Designing a minibinder for a Deinococcus autotransporter domain

The target is an autotransporter outer membrane beta-barrel domain-containing protein from Deinococcus.

Target sequence: MRTNGLDAHVGSALLPIPFIGTVGIEAGAATSSAAGGLSEVRAGGTLRDLNLPFTGTDAFLSGGLAYHTAGNTNSGVGIYLEGGLRGPLVGPLGWRASVKTDTKSGLSAGAGLEVRF

Starting binder: HDHDDPDPGDVSIYIYFHFEHDHDAYIALQAMLDFVRFVKRRVKKQRAEVKKELEHASPDEAKELEIQLKALDALEAFLSKMEEVLEEMLEAN

All structures and binding effects here are computed, not measured.

Problem: S to K at binder position 12 and F to M at position 78: keep or toss?

Solution: Toss; predicted binding worsens. S12, on the binder's strand, hydrogen-bonds to target H9, while F78, on its second helix, rests against target G63. The variant cannot be placed reliably, so the cause is unclear.

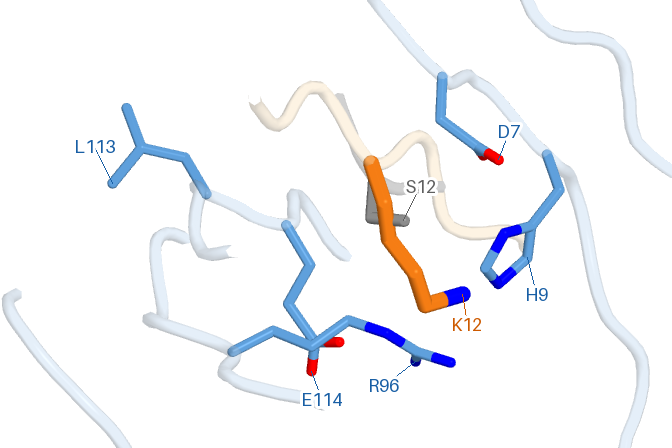
S to K at position 12 near target H9 and E114, with the old side chain gray, the new orange and target residues blue. Throughout, dashed lines are the polar contacts of just the one model drawn; the discussion ignores those that don't recur across predictions.

Problem: Should P to L at position 8 with F to R at position 78 bind worse than the current lead, still the starting binder?

Solution: Yes, far worse by prediction. P8's backbone bonded to target R48, but the variant has no trustworthy placement. A charge may suit the site at 78 poorly, though neither substitution is tested alone.

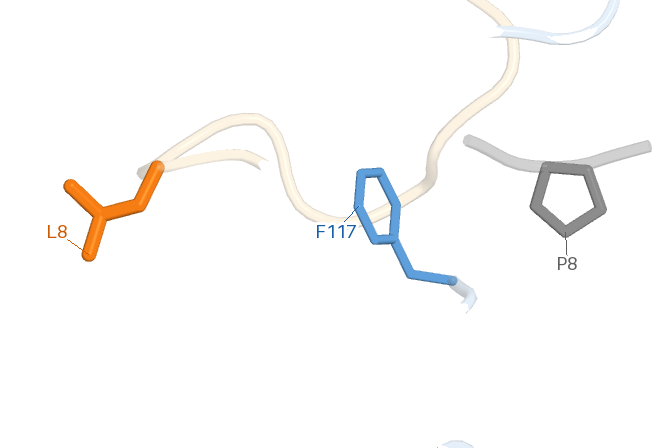
P to L at position 8 near target F117, overlaid on the earlier pose.

Problem: Does H to Y at position 3 strengthen the binder's hold?

Solution: No, predicted binding stays roughly level, so H3 remains. This loop histidine has no lasting contact. Tyrosine reaches target G87, P88 and R116, to no evident benefit.

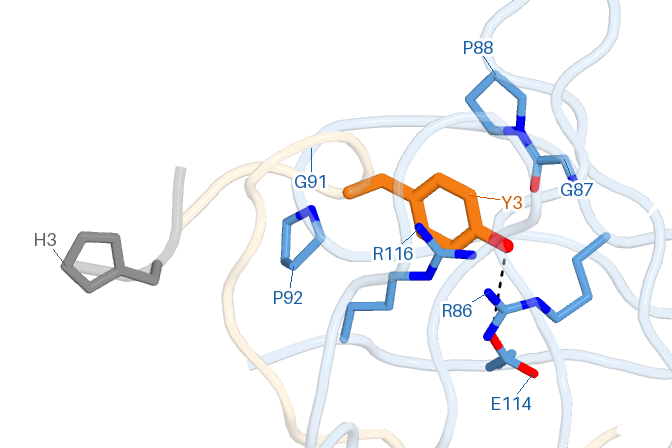
H to Y at position 3 near target G87, P88 and R116, with the old binder overlaid on the new pose.

Problem: P to E at position 8 and M to A at position 82: keep or toss?

Solution: Either; predicted binding is unaffected, and the lead stands. E8 trades the bond to target R48 for backbone pairing with target A13. On the second helix, the shorter A82 keeps target L81 but loses S62. A gain and a loss may cancel.

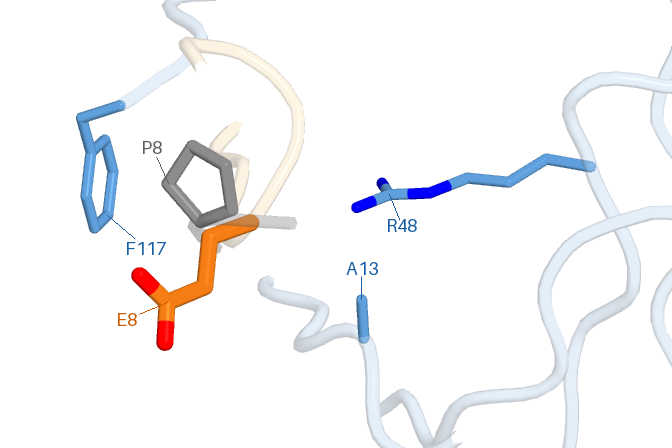
P to E at position 8 near target A13, R48 and F117.

Problem: Should F to I at position 17, E to N at position 20 and V to R at position 43 bind worse than the lead?

Solution: Yes, the prediction is far worse. F17 lay against target N4, E20 only grazed the target, and V43, on the first helix, met target I20. Arginine may fit that greasy contact badly, but without a dependable model this is a guess.

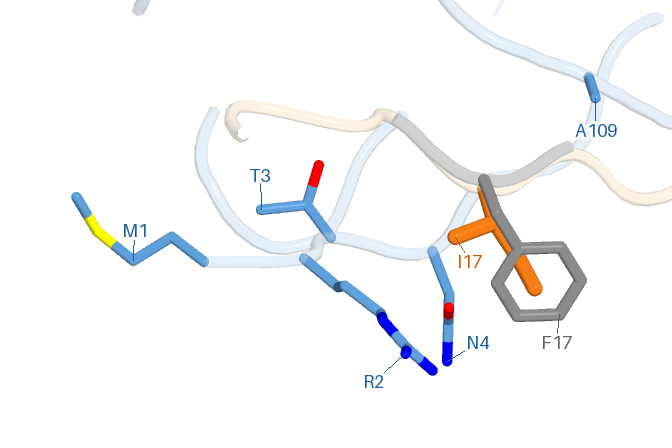
F to I at position 17 near target R2, N4 and A109.

Problem: Do F to I at position 35 and L to S at position 72 strengthen binding?

Solution: No, computed binding weakens. F35 covered target L50 and L61, and L72 met target I17. The new placement is uncertain, but shrinking both helix residues plausibly costs hydrophobic contact.

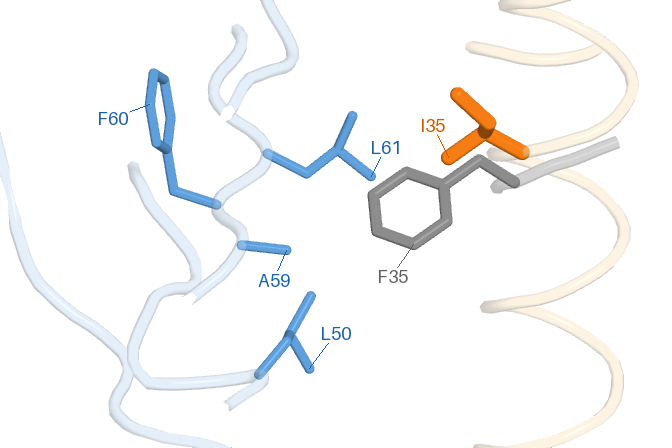
F to I at position 35 near target L50 and L61.

Problem: D to E at position 10 and F to W at position 78: keep or toss?

Solution: Keep; predicted binding improves, making this the current lead. E10 retains the salt bridge to target R48, though here it loses the one to R86. W78 spreads across target G45, T46, L47, L61, S62 and G63, and hydrogen-bonds to the G63 backbone. Glycines leave room for a broad ring, so tryptophan is the likelier contributor, although the two changes are not separated.

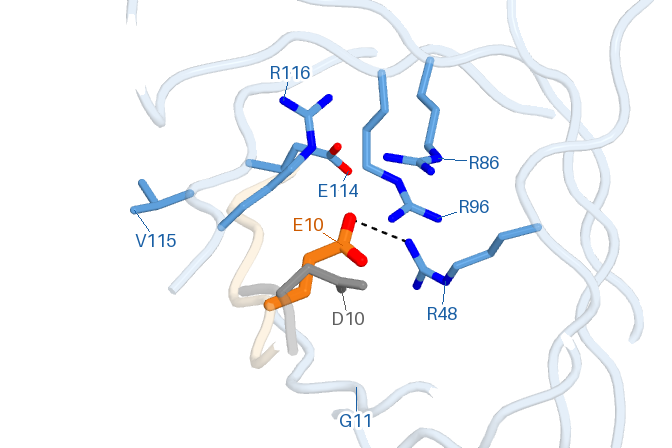
D to E at position 10 near target R48, R86 and E114.

Problem: Should H to E at position 1, F to W at position 17 and W to Q at position 78 bind worse than the lead?

Solution: Yes, worse by prediction. Position 1 remains free, and W17 repeats phenylalanine's contacts. Q78 preserves the hydrogen bond to target G63 but gives up the ring's wide coverage, suggesting that the bond alone is insufficient.

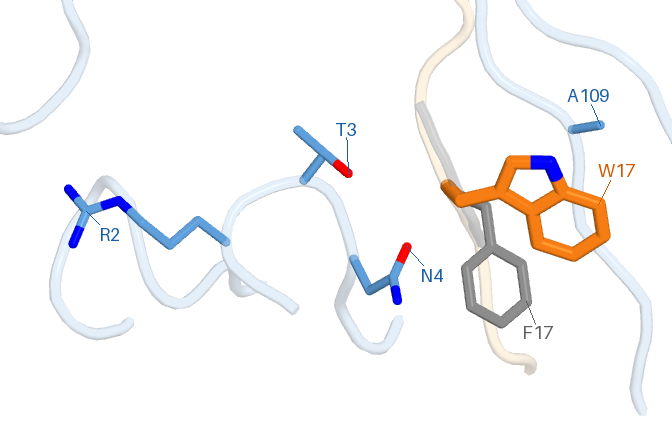
F to W at position 17 near target N4 and A109.

Problem: Do G to K at position 9, I to E at position 15 and L to H at position 79 strengthen binding?

Solution: No, predicted binding drops. K9 adds contact with target F117, E15 keeps its backbone pairing with target A111, and position 79 stays marginal. Binder F17 and W78 lose target N4 and L47, respectively. Replacing two hydrophobic residues with polar ones may disturb the binder's packing.

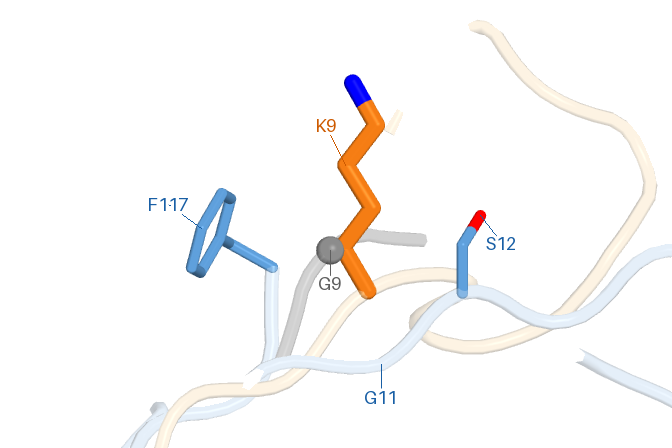
G to K at position 9 near target G11, S12 and F117.

Problem: P to K at position 8: keep or toss?

Solution: Keep; computed binding improves, and K8 joins the lead. Proline only brushes the target in this background, whereas lysine pairs its backbone with target A13 and F117. Having the amide hydrogen that proline lacks probably helps extend the sheet. Glutamate and leucine have it too, but their companion substitutions may have masked any benefit.

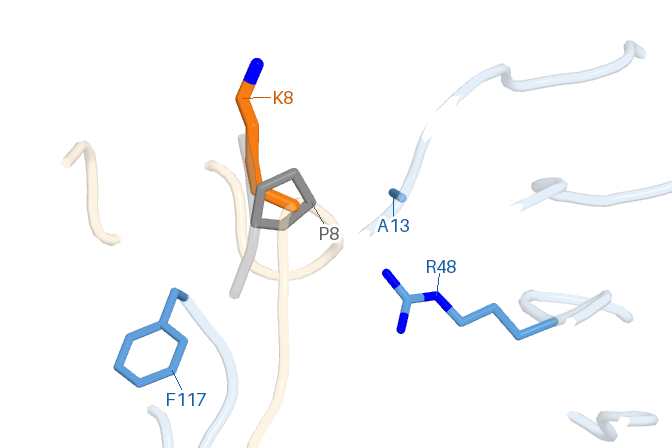
P to K at position 8 near target A13, R48 and F117.

Problem: Should L to V at position 86 bind worse than the lead?

Solution: No, it should bind about the same, and L86 stays. The shorter valine nearly loses touch with target L81, so this helix contact seems dispensable.

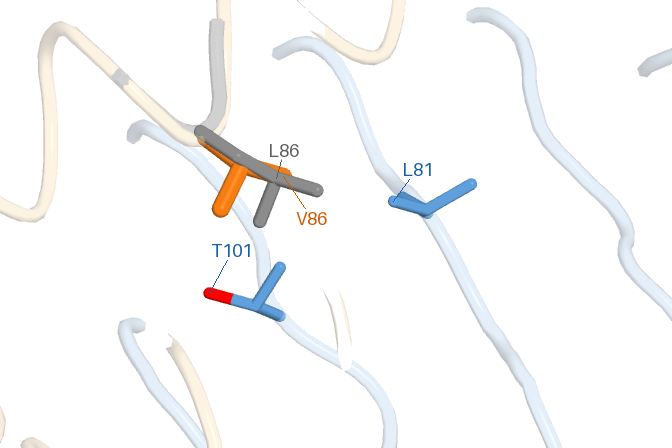
L to V at position 86 near target L81 and T101.

Problem: Do I to F at position 13 and Y to T at position 14 strengthen binding?

Solution: Yes, the prediction improves, and both enter the lead. Backbone pairing holds, and F13 adds contact with target A8. T14 gives up tyrosine's hydrogen bond to target E82 but still touches target A111 and G112. The added ring or threonine's preference for strands could explain the gain.

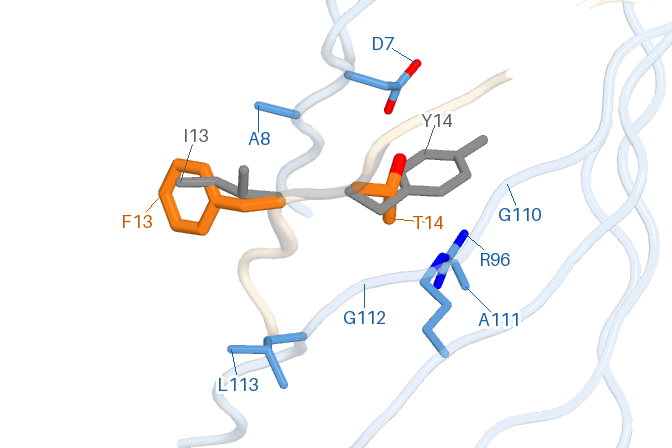
I to F at position 13 and Y to T at position 14 near target D7, A8, A111 and G112.

Problem: F to W at position 17 and L to N at position 79: keep or toss?

Solution: Either; predicted binding barely moves, so the lead is unchanged. W17 again matches phenylalanine at target N4 and A109, and position 79 still only skims target L61. Both seem tolerated, further implicating the loss of W78 in the earlier W17 variant.

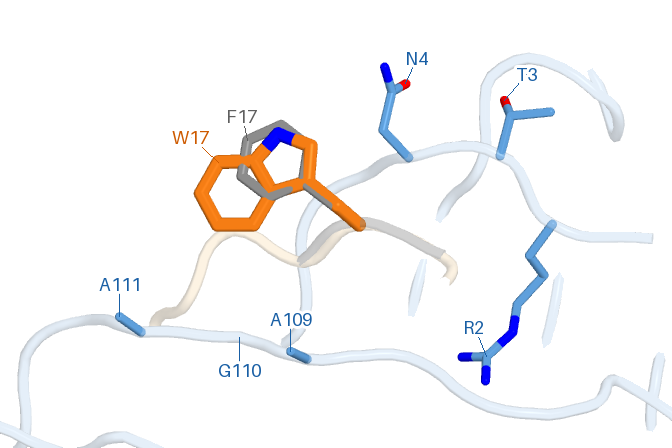
F to W at position 17 near target N4 and A109.

Problem: Should S to H at position 12 bind worse than the lead?

Solution: Yes, worse in the model. Histidine touches target H9, R96 and E114 but loses serine's side-chain hydrogen bond to H9. Binder E10 loses its hold on target H9 too. The site probably prefers a small polar residue, which also fits the earlier lysine result.

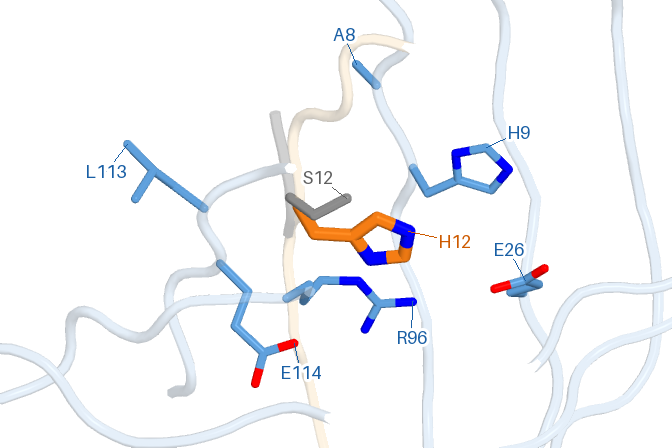
S to H at position 12 near target H9, R96 and E114.

Problem: Do P to S at position 6 and F to I at position 35 strengthen binding?

Solution: No, predicted binding weakens. Position 6 has no persistent contact either way. F35 reached target L50, A59 and L61, and isoleucine holds none of them. Both I35 variants fare worse, suggesting that this patch needs the ring's reach.

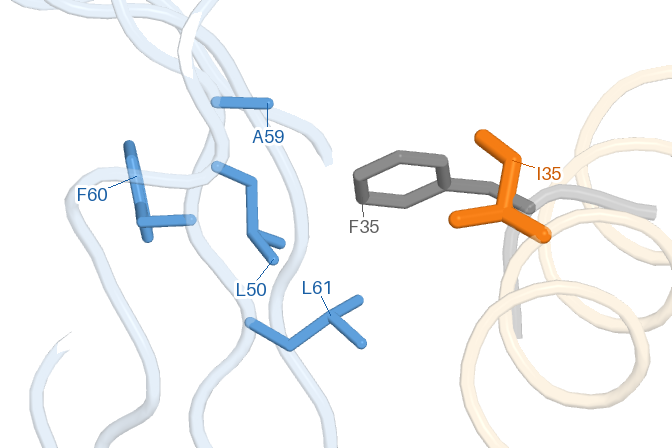
F to I at position 35 near target L50, A59 and L61.

Problem: F to E at position 17, H to K at position 18 and F to I at position 19: keep or toss?

Solution: Keep all three in the lead; predicted binding improves. E17 swaps contact with target N4 for a salt bridge to target R2. K18 still pairs with target T3, and its backbone-directed hydrogen bond goes to target S105 in place of histidine's to L107. I19 retains phenylalanine's contacts with target L107, S108 and A109. The charge pair is a plausible cause, but it is not isolated.

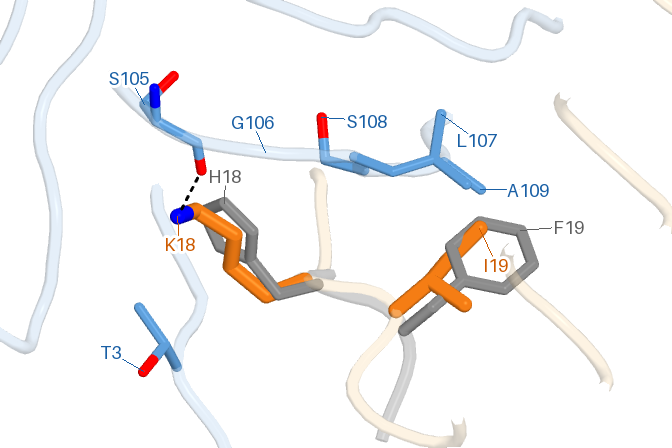
H to K at position 18 and F to I at position 19 near target T3, S105 and L107.

Problem: Should H to N at position 1 with H to Y at position 3 bind worse than the lead?

Solution: No, about the same by prediction, and neither is adopted. N1 adds a hydrogen bond to target F117, which histidine already touched, and Y3 again finds target G87, P88 and R116. Contacts from this presumably flexible tail seem to count for little.

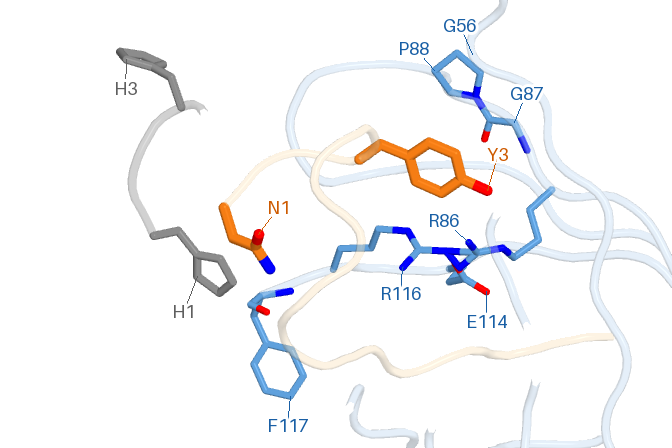
H to N at position 1 and H to Y at position 3 near target G87, R116 and F117, with the old binder overlaid on the new pose.

Problem: Does H to Y at position 3, on its own, strengthen the current lead's hold?

Solution: No, computed binding stays about where it was, and H3 remains. This time tyrosine, like histidine, finds no stable partner, casting doubt on its earlier contacts.

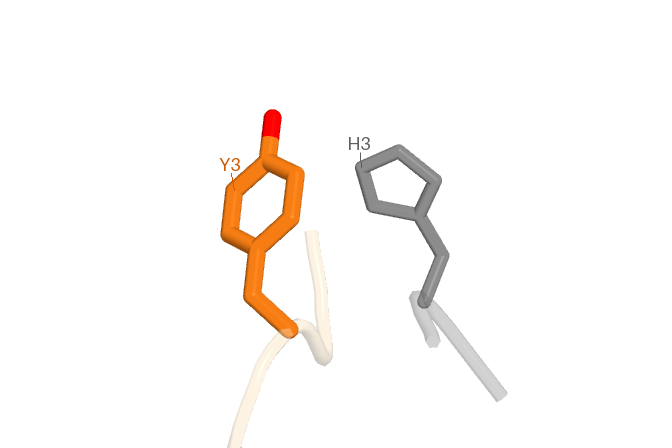
H to Y at position 3, with the old binder overlaid on the new pose and no target residue close enough to draw.

The best design is the lead from step 16, which adds K8, E10, F13, T14, E17, K18, I19 and W78 to the starting binder. It is predicted to bind far better than the start, with a confidently modelled interface.

Final binder: HDHDDPDKGEVSFTIYEKIEHDHDAYIALQAMLDFVRFVKRRVKKQRAEVKKELEHASPDEAKELEIQLKALDALEAWLSKMEEVLEEMLEAN

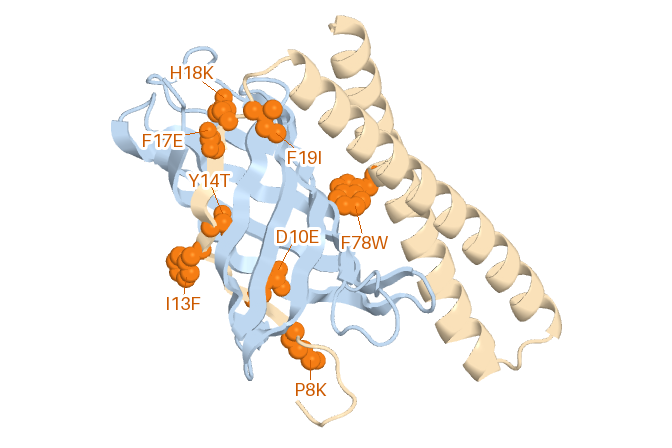
The final complex, with the target pale blue, the binder pale orange and side chains that differ from the start as orange spheres.

The predictions favor a binder whose residues 8 to 19 pair, backbone to backbone, between the target's first and last strands. Along this stretch they favor lysine over proline at 8, an acid at 10 facing target R48, and a small hydrogen-bonding serine at 12. F13 with T14 is favored as a pair, as is E17, facing target R2, together with K18 and I19.

On the helices, they favor large aromatics: tryptophan at 78 over target G45 and G63, and phenylalanine at 35 against target L61. They argue against bulk at 12, a shorter side chain at 35 and, less certainly, polar replacements at 15, 43, 72 or 78. Extra contacts from the binder's N-terminal tail bring no predicted gain.